Q: What is the target, and where is the site?

A: It is a lipoyl-binding domain-containing protein. The site is mostly β-strands, with many hydrophobic side chains and some charged ones.

Q: Here are the sequences.

Target: MVKKKKVIYHGREFIIELLDNQQIQIDGYVFSPKVVQQAENRFKVTFGKYSFILEKINGKFYLEGEEVDINIRPYIEVENSIINSNLPKNSNVKAPIPGKIFQILVKEQDIVKKGQELLILEAMKMRNRILAPISGKITKIFPKPGDNVFQDQELISIMQNSKE

Starting minibinder: DEELLELYALLLAIAERFMERVERRRARGGGSSSEEEEELLRAMMKAFPRIYALVEERMRRSQ

Predicted structure:
Amino acid sequence: MVKKKKVIYHGREFIIELLDNQQIQIDGYVFSPKVVQQAENRFKVTFGKYSFILEKINGKFYLEGEEVDINIRPYIEVENSIINSNLPKNSNVKAPIPGKIFQILVKEQDIVKKGQELLILEAMKMRNRILAPISGKITKIFPKPGDNVFQDQELISIMQNSKE
Amino acid sequence: DEELLELYALLLAIAERFMERVERRRARGGGSSSEEEEELLRAMMKAFPRIYALVEERMRRSQ
Repeated sequence: MVKKKKVIYHGREFIIELLDNQQIQIDGYVFSPKVVQQAENRFKVTFGKYSFILEKINGKFYLEGEEVDINIRPYIEVENSIINSNLPKNSNVKAPIPGKIFQILVKEQDIVKKGQELLILEAMKMRNRILAPISGKITKIFPKPGDNVFQDQELISIMQNSKE
Repeated sequence: DEELLELYALLLAIAERFMERVERRRARGGGSSSEEEEELLRAMMKAFPRIYALVEERMRRSQ
């Protein structure tokens, strides 16, 4: 019956949900890890060719022999709320992770579609494409190529197209 | 199901450990990486952006 848990990790809260197809959703993202129990309290989690050993001993969790400071609690659902707005909606595209702006692929006033590439963020020497979360017009571009940005730093403002 | 969900919570720790290892190796000048490593790293960064932020902050402090 329990399909969700609240997890506190390094003082941060995450919501973990088990989906019907044995996939898991953590913080809005979906994974399909392979978990194989190797012993009563030992599990092997596999991602492609990479494997990790997890253990649960006396209520404590270990990752490859090192204790993990993690707190897992029941998740309690709360009521919904409805918000209505007559104003044009802006969407602020924010950096999902820290990194450096490698390239900006759009210009102010450009019309973009949901999922269109807006810029490339370099993190850990890898290029990460940042996509438009909605269709609309680019109203503001804040960083320049070469700028370092922090997580949640505002990068691009998009004004959602009104239905016509 | 509850036990499995607890194990899935440890994916946060797995992501952190993997990202730390890769970041530490690349900081030491070992620039080569396999396509498999890059693919997994990219997937983990997309799925665990708040964990990556933690790792990046920690690595910049530690030198």

How should I read the trials?

A: Every structure and binding effect here is computed, not measured, however plausible it seems. Mutations are in the binder, and the residues they contact are the target's. Each trial is compared with the reference, the best design so far.

Q: Trial 1 makes E2M, L11F, A43E and L54V. E2 pairs with K5, L11 touches I26, P33 and F47, A43 has no steady partner, and binder L54 meets H10 and R12. What happens?

A: Predicted affinity increases, making this the reference. M2 reaches F43, E55 and K56, while F11 adds I24, F31, V45 and target L54. Fuller hydrophobic packing probably helps, though no mutation is isolated.

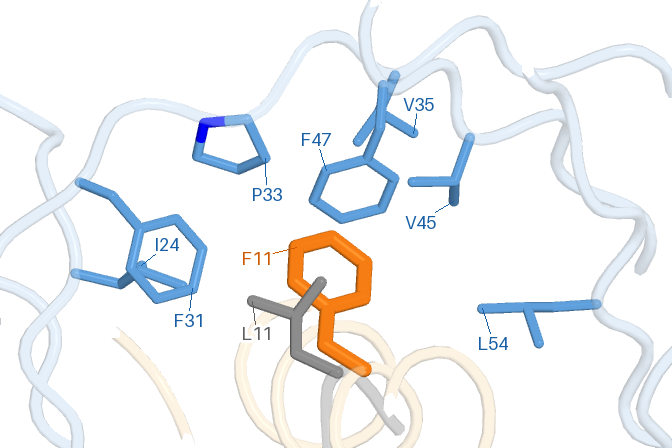
L11F near I24, F31 and F47, with the old side chain gray, the new orange and target residues blue. Each close-up shows one of several predicted models, with close polar atoms joined by dashes; the text goes by what most predictions agree on, which may be fewer bonds.

Q: Trial 2 tries M2Y, E38D, I51E and V54A. M2 touches F43, E55 and K56, E38 grazes M126, I51 meets Y9 and F14, and V54 meets H10 and R12.

A: It ranks lower. Y2, D38 and A54 have no steady partners, and E51 only brushes the aromatics, suggesting that lost packing is the cost.

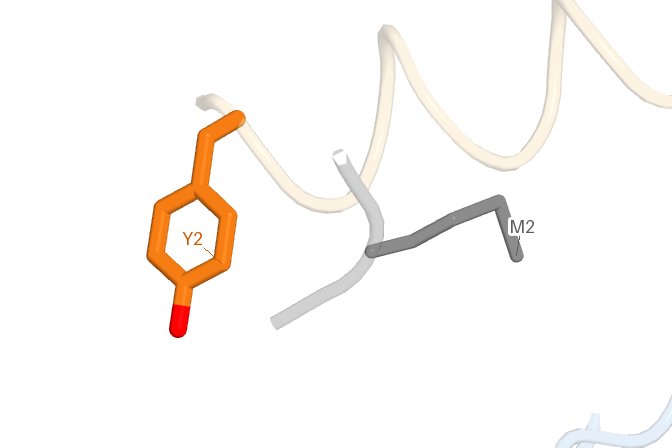
M2Y, with the old binder overlaid on the new pose and no target residue close enough to draw.

Q: Trial 3 combines E16K, L40F, E43K and R60H. E16 hydrogen-bonds to Y9 and H10, L40 touches F47 and Y50, binder E43 is free, and R60 grazes P98.

A: These are predicted to impair binding severely, leaving no reliable pose. Lysine cannot accept hydrogen bonds as glutamate does, which may contribute.

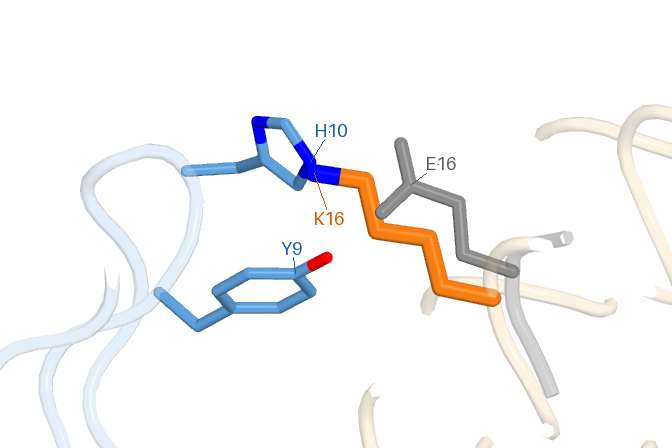
E16K beside Y9 and H10, overlaid on the earlier pose.

Q: What about trial 4, with E37P, M45Y, R50Y and R60M? R50 touches F14 and bonds with D27 and the E13 backbone; the others only skim the target.

A: The modelled interaction gets much weaker, and placement is uncertain. Tyrosine cannot keep the salt bridge, and proline may disturb the second helix.

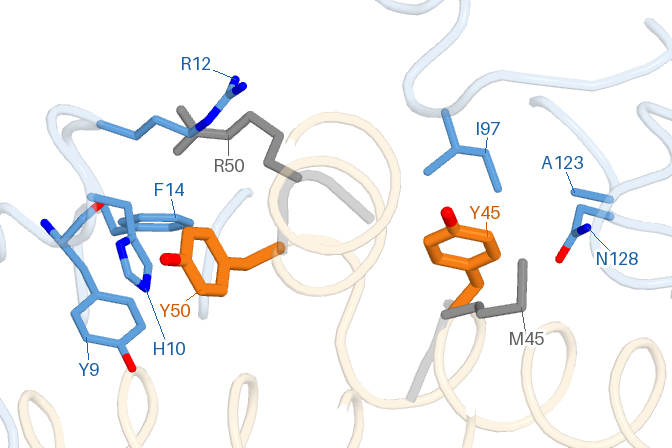
R50Y and M45Y near F14 and A123, overlaid on the earlier pose.

Q: Trial 5 makes F18W, against Y50 and F52, and K46W, against Y29.

A: It ranks far lower, without a dependable pose. One or both tryptophans may be too bulky.

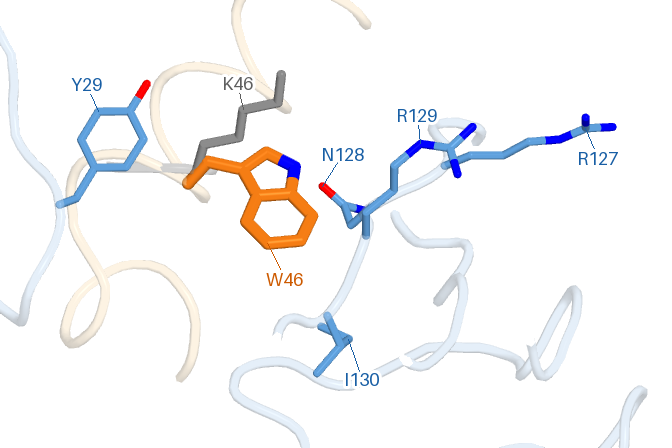
K46W near Y29 and R127, overlaid on the earlier pose.

Q: Trial 6 pairs D1S with A47R. D1 makes a backbone hydrogen bond with E40, close to its like charge, and A47 touches Y29 and F31.

A: The pair is predicted to boost binding and is carried forward. S1 grazes E40 and K56, and R47 lies against F31. Relieved charge repulsion is one plausible reason.

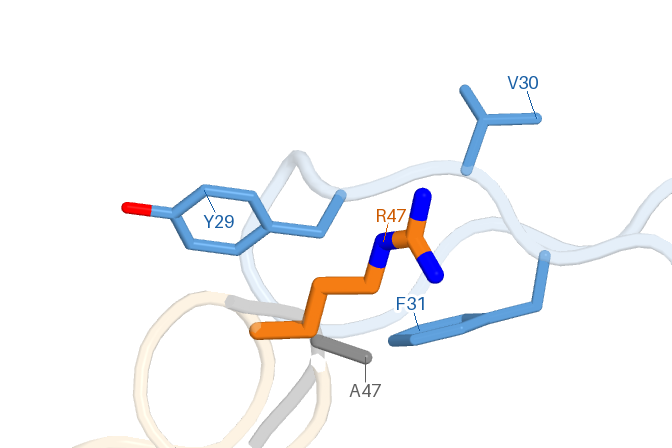
A47R beside Y29, V30 and F31.

Q: Trial 7 brings L4V, L5E, L12P and E16A. L4 and L5 touch L18, L5 also K3 through K5, L12 meets V7, Y9 and F14, and E16 bonds to Y9 and H10.

A: Predicted affinity decreases sharply. E5 gains salt bridges to K3 and K5, but V4 loses contact, A16 loses the hydrogen bonds, and P12 probably strains the first helix.

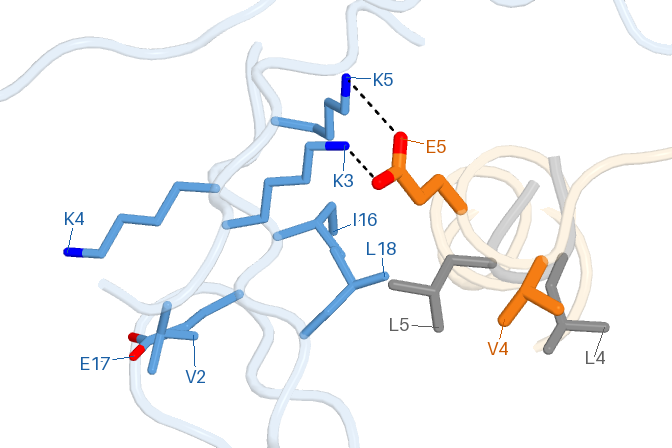
L5E and L4V near K3, K5 and L18.

Q: In trial 8, M2I changes the contact with F43, E55 and K56, and R21S a faint one with F52. The result?

A: The modelled interaction gets weaker. I2 trades E55 for F61, and S21 has no steady partner. Unbranched methionine may fit better, but the contacts don't settle it.

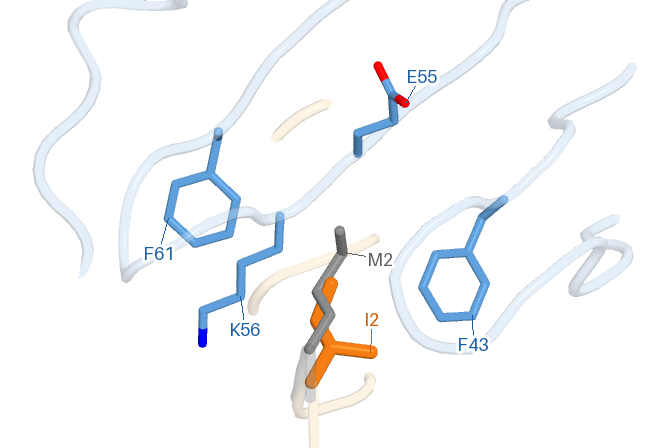
M2I among F43, E55, K56 and F61.

Q: Trial 9 tries L5Q, L10V, A13E and M44F. L5 touches K3 through K5 and L18, L10 meets target L54, F61, V68 and I70, A13 meets V68, and M44 meets F47.

A: They are predicted to diminish binding greatly, with no trustworthy pose. Shrinking L10 and putting charge beside V68 could both spoil hydrophobic packing.

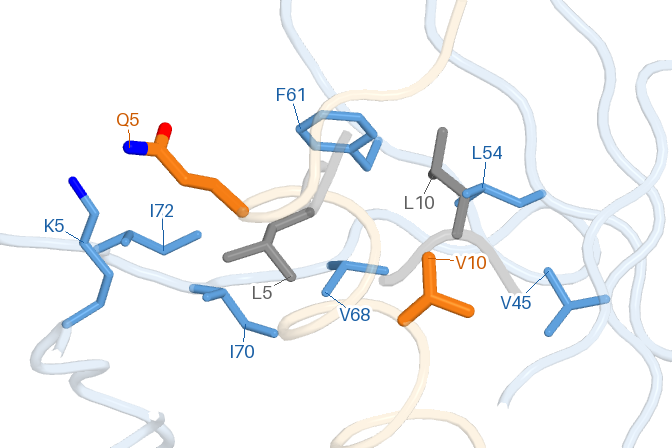
L5Q and L10V near K5, F61 and V68.

Q: Trial 10 makes L7A, I14V, K46E and F48L. L7 touches V35, F43 and target L54, I14 meets V45, F47, F52, target L54 and L63, K46 grazes Y29, and F48 meets F31.

A: It ranks higher and becomes the reference. A7 keeps F43, V14 keeps F47, F52 and target L54, and L48 keeps F31. M2 gains N41 and a backbone hydrogen bond with E40, so smaller side chains may let the helix settle differently.

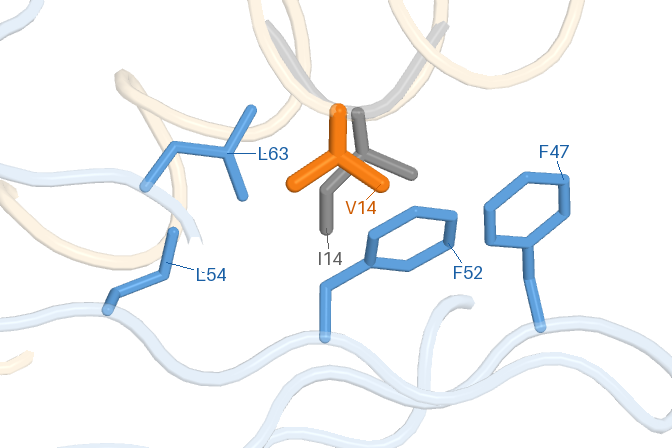
I14V near F47, F52 and target L54, with the old binder overlaid on the new pose.

Q: Trial 11 combines L5W, L10Y, L12F and L48F. These leucines touch, respectively, K3 through K5, the F61 patch, the F14 patch and F31.

A: Predicted affinity decreases steeply, and no pose is convincing. The rings may overcrowd the interface.

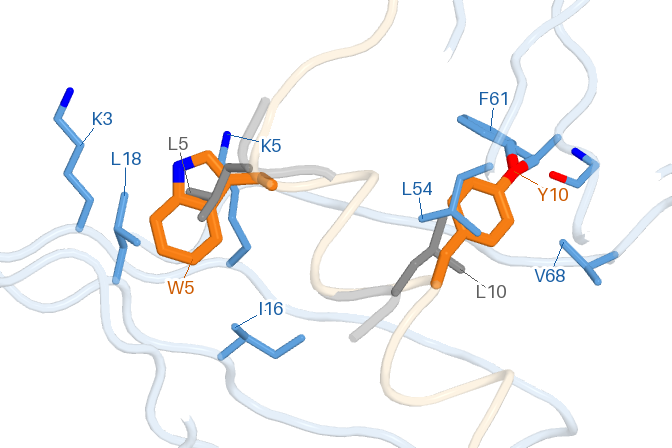
L10Y and L5W near F61, V68 and K5.

Q: Trial 12 has M2E, L12I, R50K and I51V. M2 touches F43 and F61, among others, the other three all meet F14, and R50 also pairs with D27.

A: It ranks far lower. E2 swaps its packing for a salt bridge with K5, I12 loses I16, and V51 loses Y9. K50 keeps D27 but loses R12. Reduced packing is the likely cause.

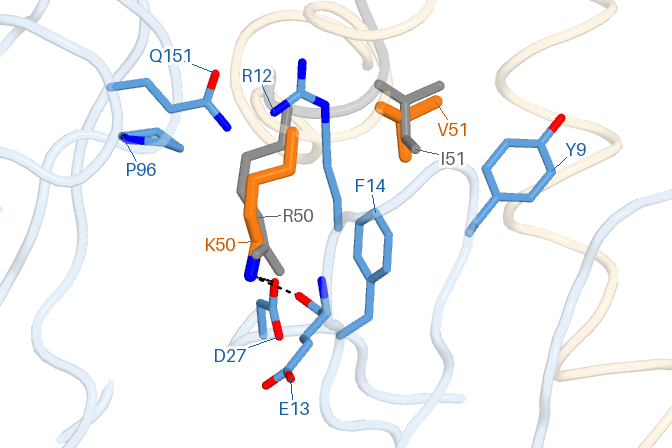
R50K and I51V near Y9, F14 and D27.

Q: And trial 13, with L5A, F18E, M45E and E46D? L5 lies along K3 through K5, F18 touches F47 and Y50, M45 grazes M124, and E46 grazes Y29.

A: The modelled interaction gets far weaker, with no credible placement. Glutamate at 18 probably suits those aromatics poorly.

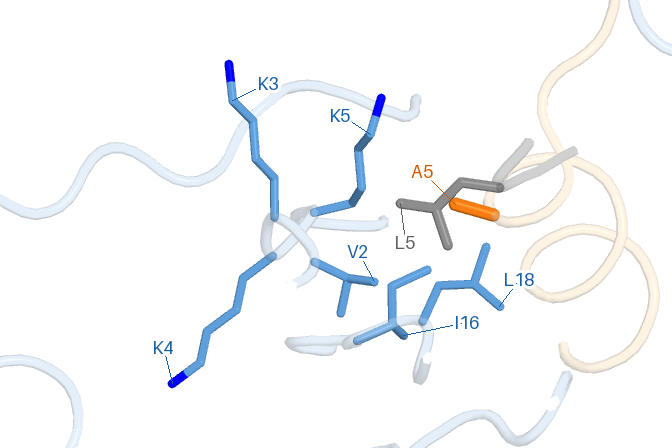
L5A beside K3, K4 and K5.

Q: Trial 14 makes E6Q, V14I, F18A and R21I. E6 pairs with K56, V14 and F18 touch F47, and R21 grazes F52.

A: These are predicted to impair binding heavily, and the pose is unresolved. Losing a salt bridge and an aromatic ring could explain it.

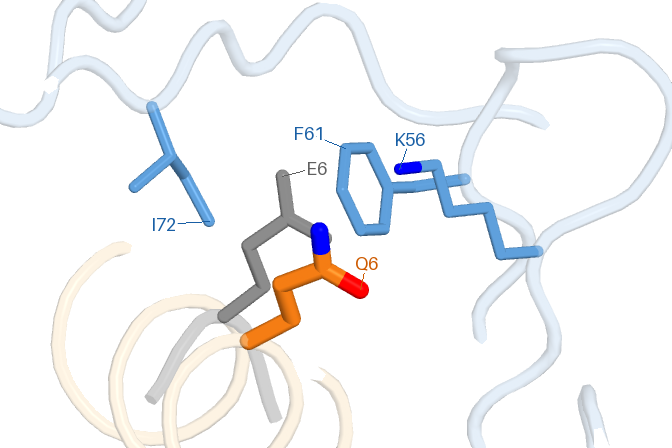
E6Q near K56, F61 and I72.

Q: Trial 15 tries L4I, A9M, E16R and M45A. L4 touches V35 and F43, A9 meets I72, E16 bonds to Y9 and H10, and M45 grazes M124.

A: It ranks much lower and cannot be placed confidently. Methionine may crowd position 9, and arginine may not replace glutamate's hydrogen bonds.

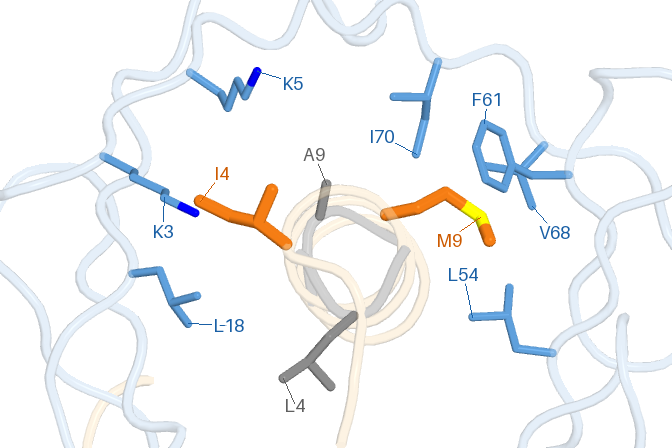
A9M and L4I near L18, F61 and I70.

Q: Trial 16 pairs E3L with R50K. E3 forms a salt bridge with K5, and R50 one with D27.

A: Predicted affinity decreases greatly. The binder shifts, L3 only brushes F43, and K50 moves to Y29. Both salt bridges vanish, but lysine reached D27 in trial 12, so R50K alone may not explain the shift.

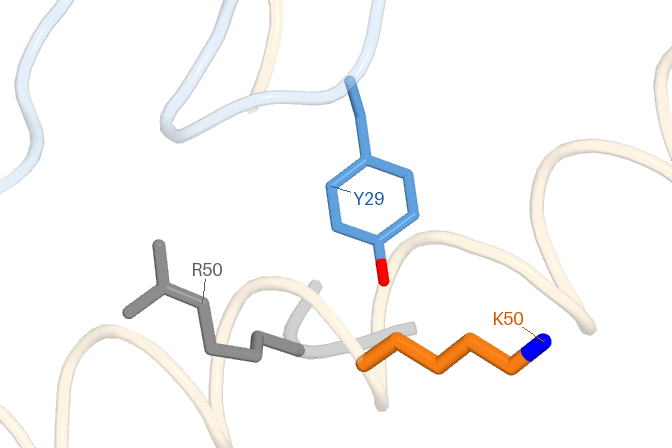
R50K near Y29, with the old binder overlaid on the new pose.

Q: Trial 17 brings E6L, Y8R, E16Q and E37K. E6 pairs with K56, Y8 touches L18, I24, P33 and V35, E16 bonds to Y9 and H10, and E37 to Y50.

A: They are predicted to diminish binding drastically, with no reliable pose. Arginine in a hydrophobic patch and lost polar contacts are plausible causes.

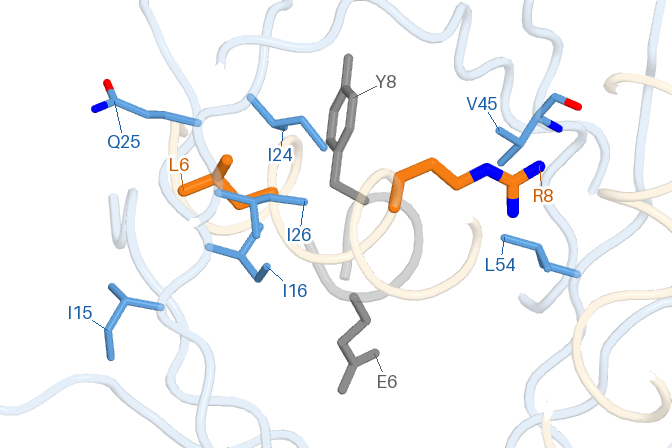
Y8R and E6L near I24, I26 and V45, overlaid on the earlier pose.

Q: Which design is best overall?

A: That of trial 10, which also carries the mutations of trials 1 and 6. It ranks far higher than the start, with a confidently predicted interface.

Final sequence: SMELLEAYALFLAVAERFMERVERRRARGGGSSSEEEEELLREMMERLPRIYAVVEERMRRSQ

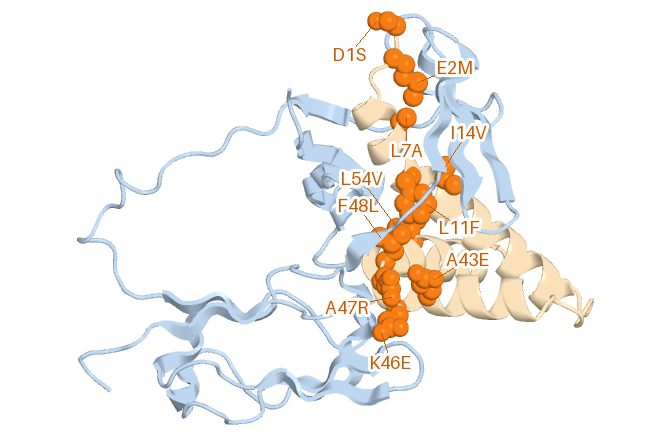
The final complex, target pale blue and binder pale orange, with changed side chains as orange spheres.

Q: What does this target want from a binder?

A: The predictions favor a hydrophobic face on the binder's first helix: leucines at 5, 10 and 12, aromatics at 8, 11 and 18, and small residues at 7, 9, 13 and 14. Methionine at 2 and isoleucine at 51 extend that packing, and neutral serine at 1 avoids repelling target E40. Around the edge, they favor binder E3, E6, E16 and R50, facing target K5, K56, Y9 with H10, and D27, respectively.

They disfavor helix prolines, charges in hydrophobic patches, large rings replacing those leucines, and trading packing for salt bridges. Because mutations came in groups, each single-position preference remains an inference.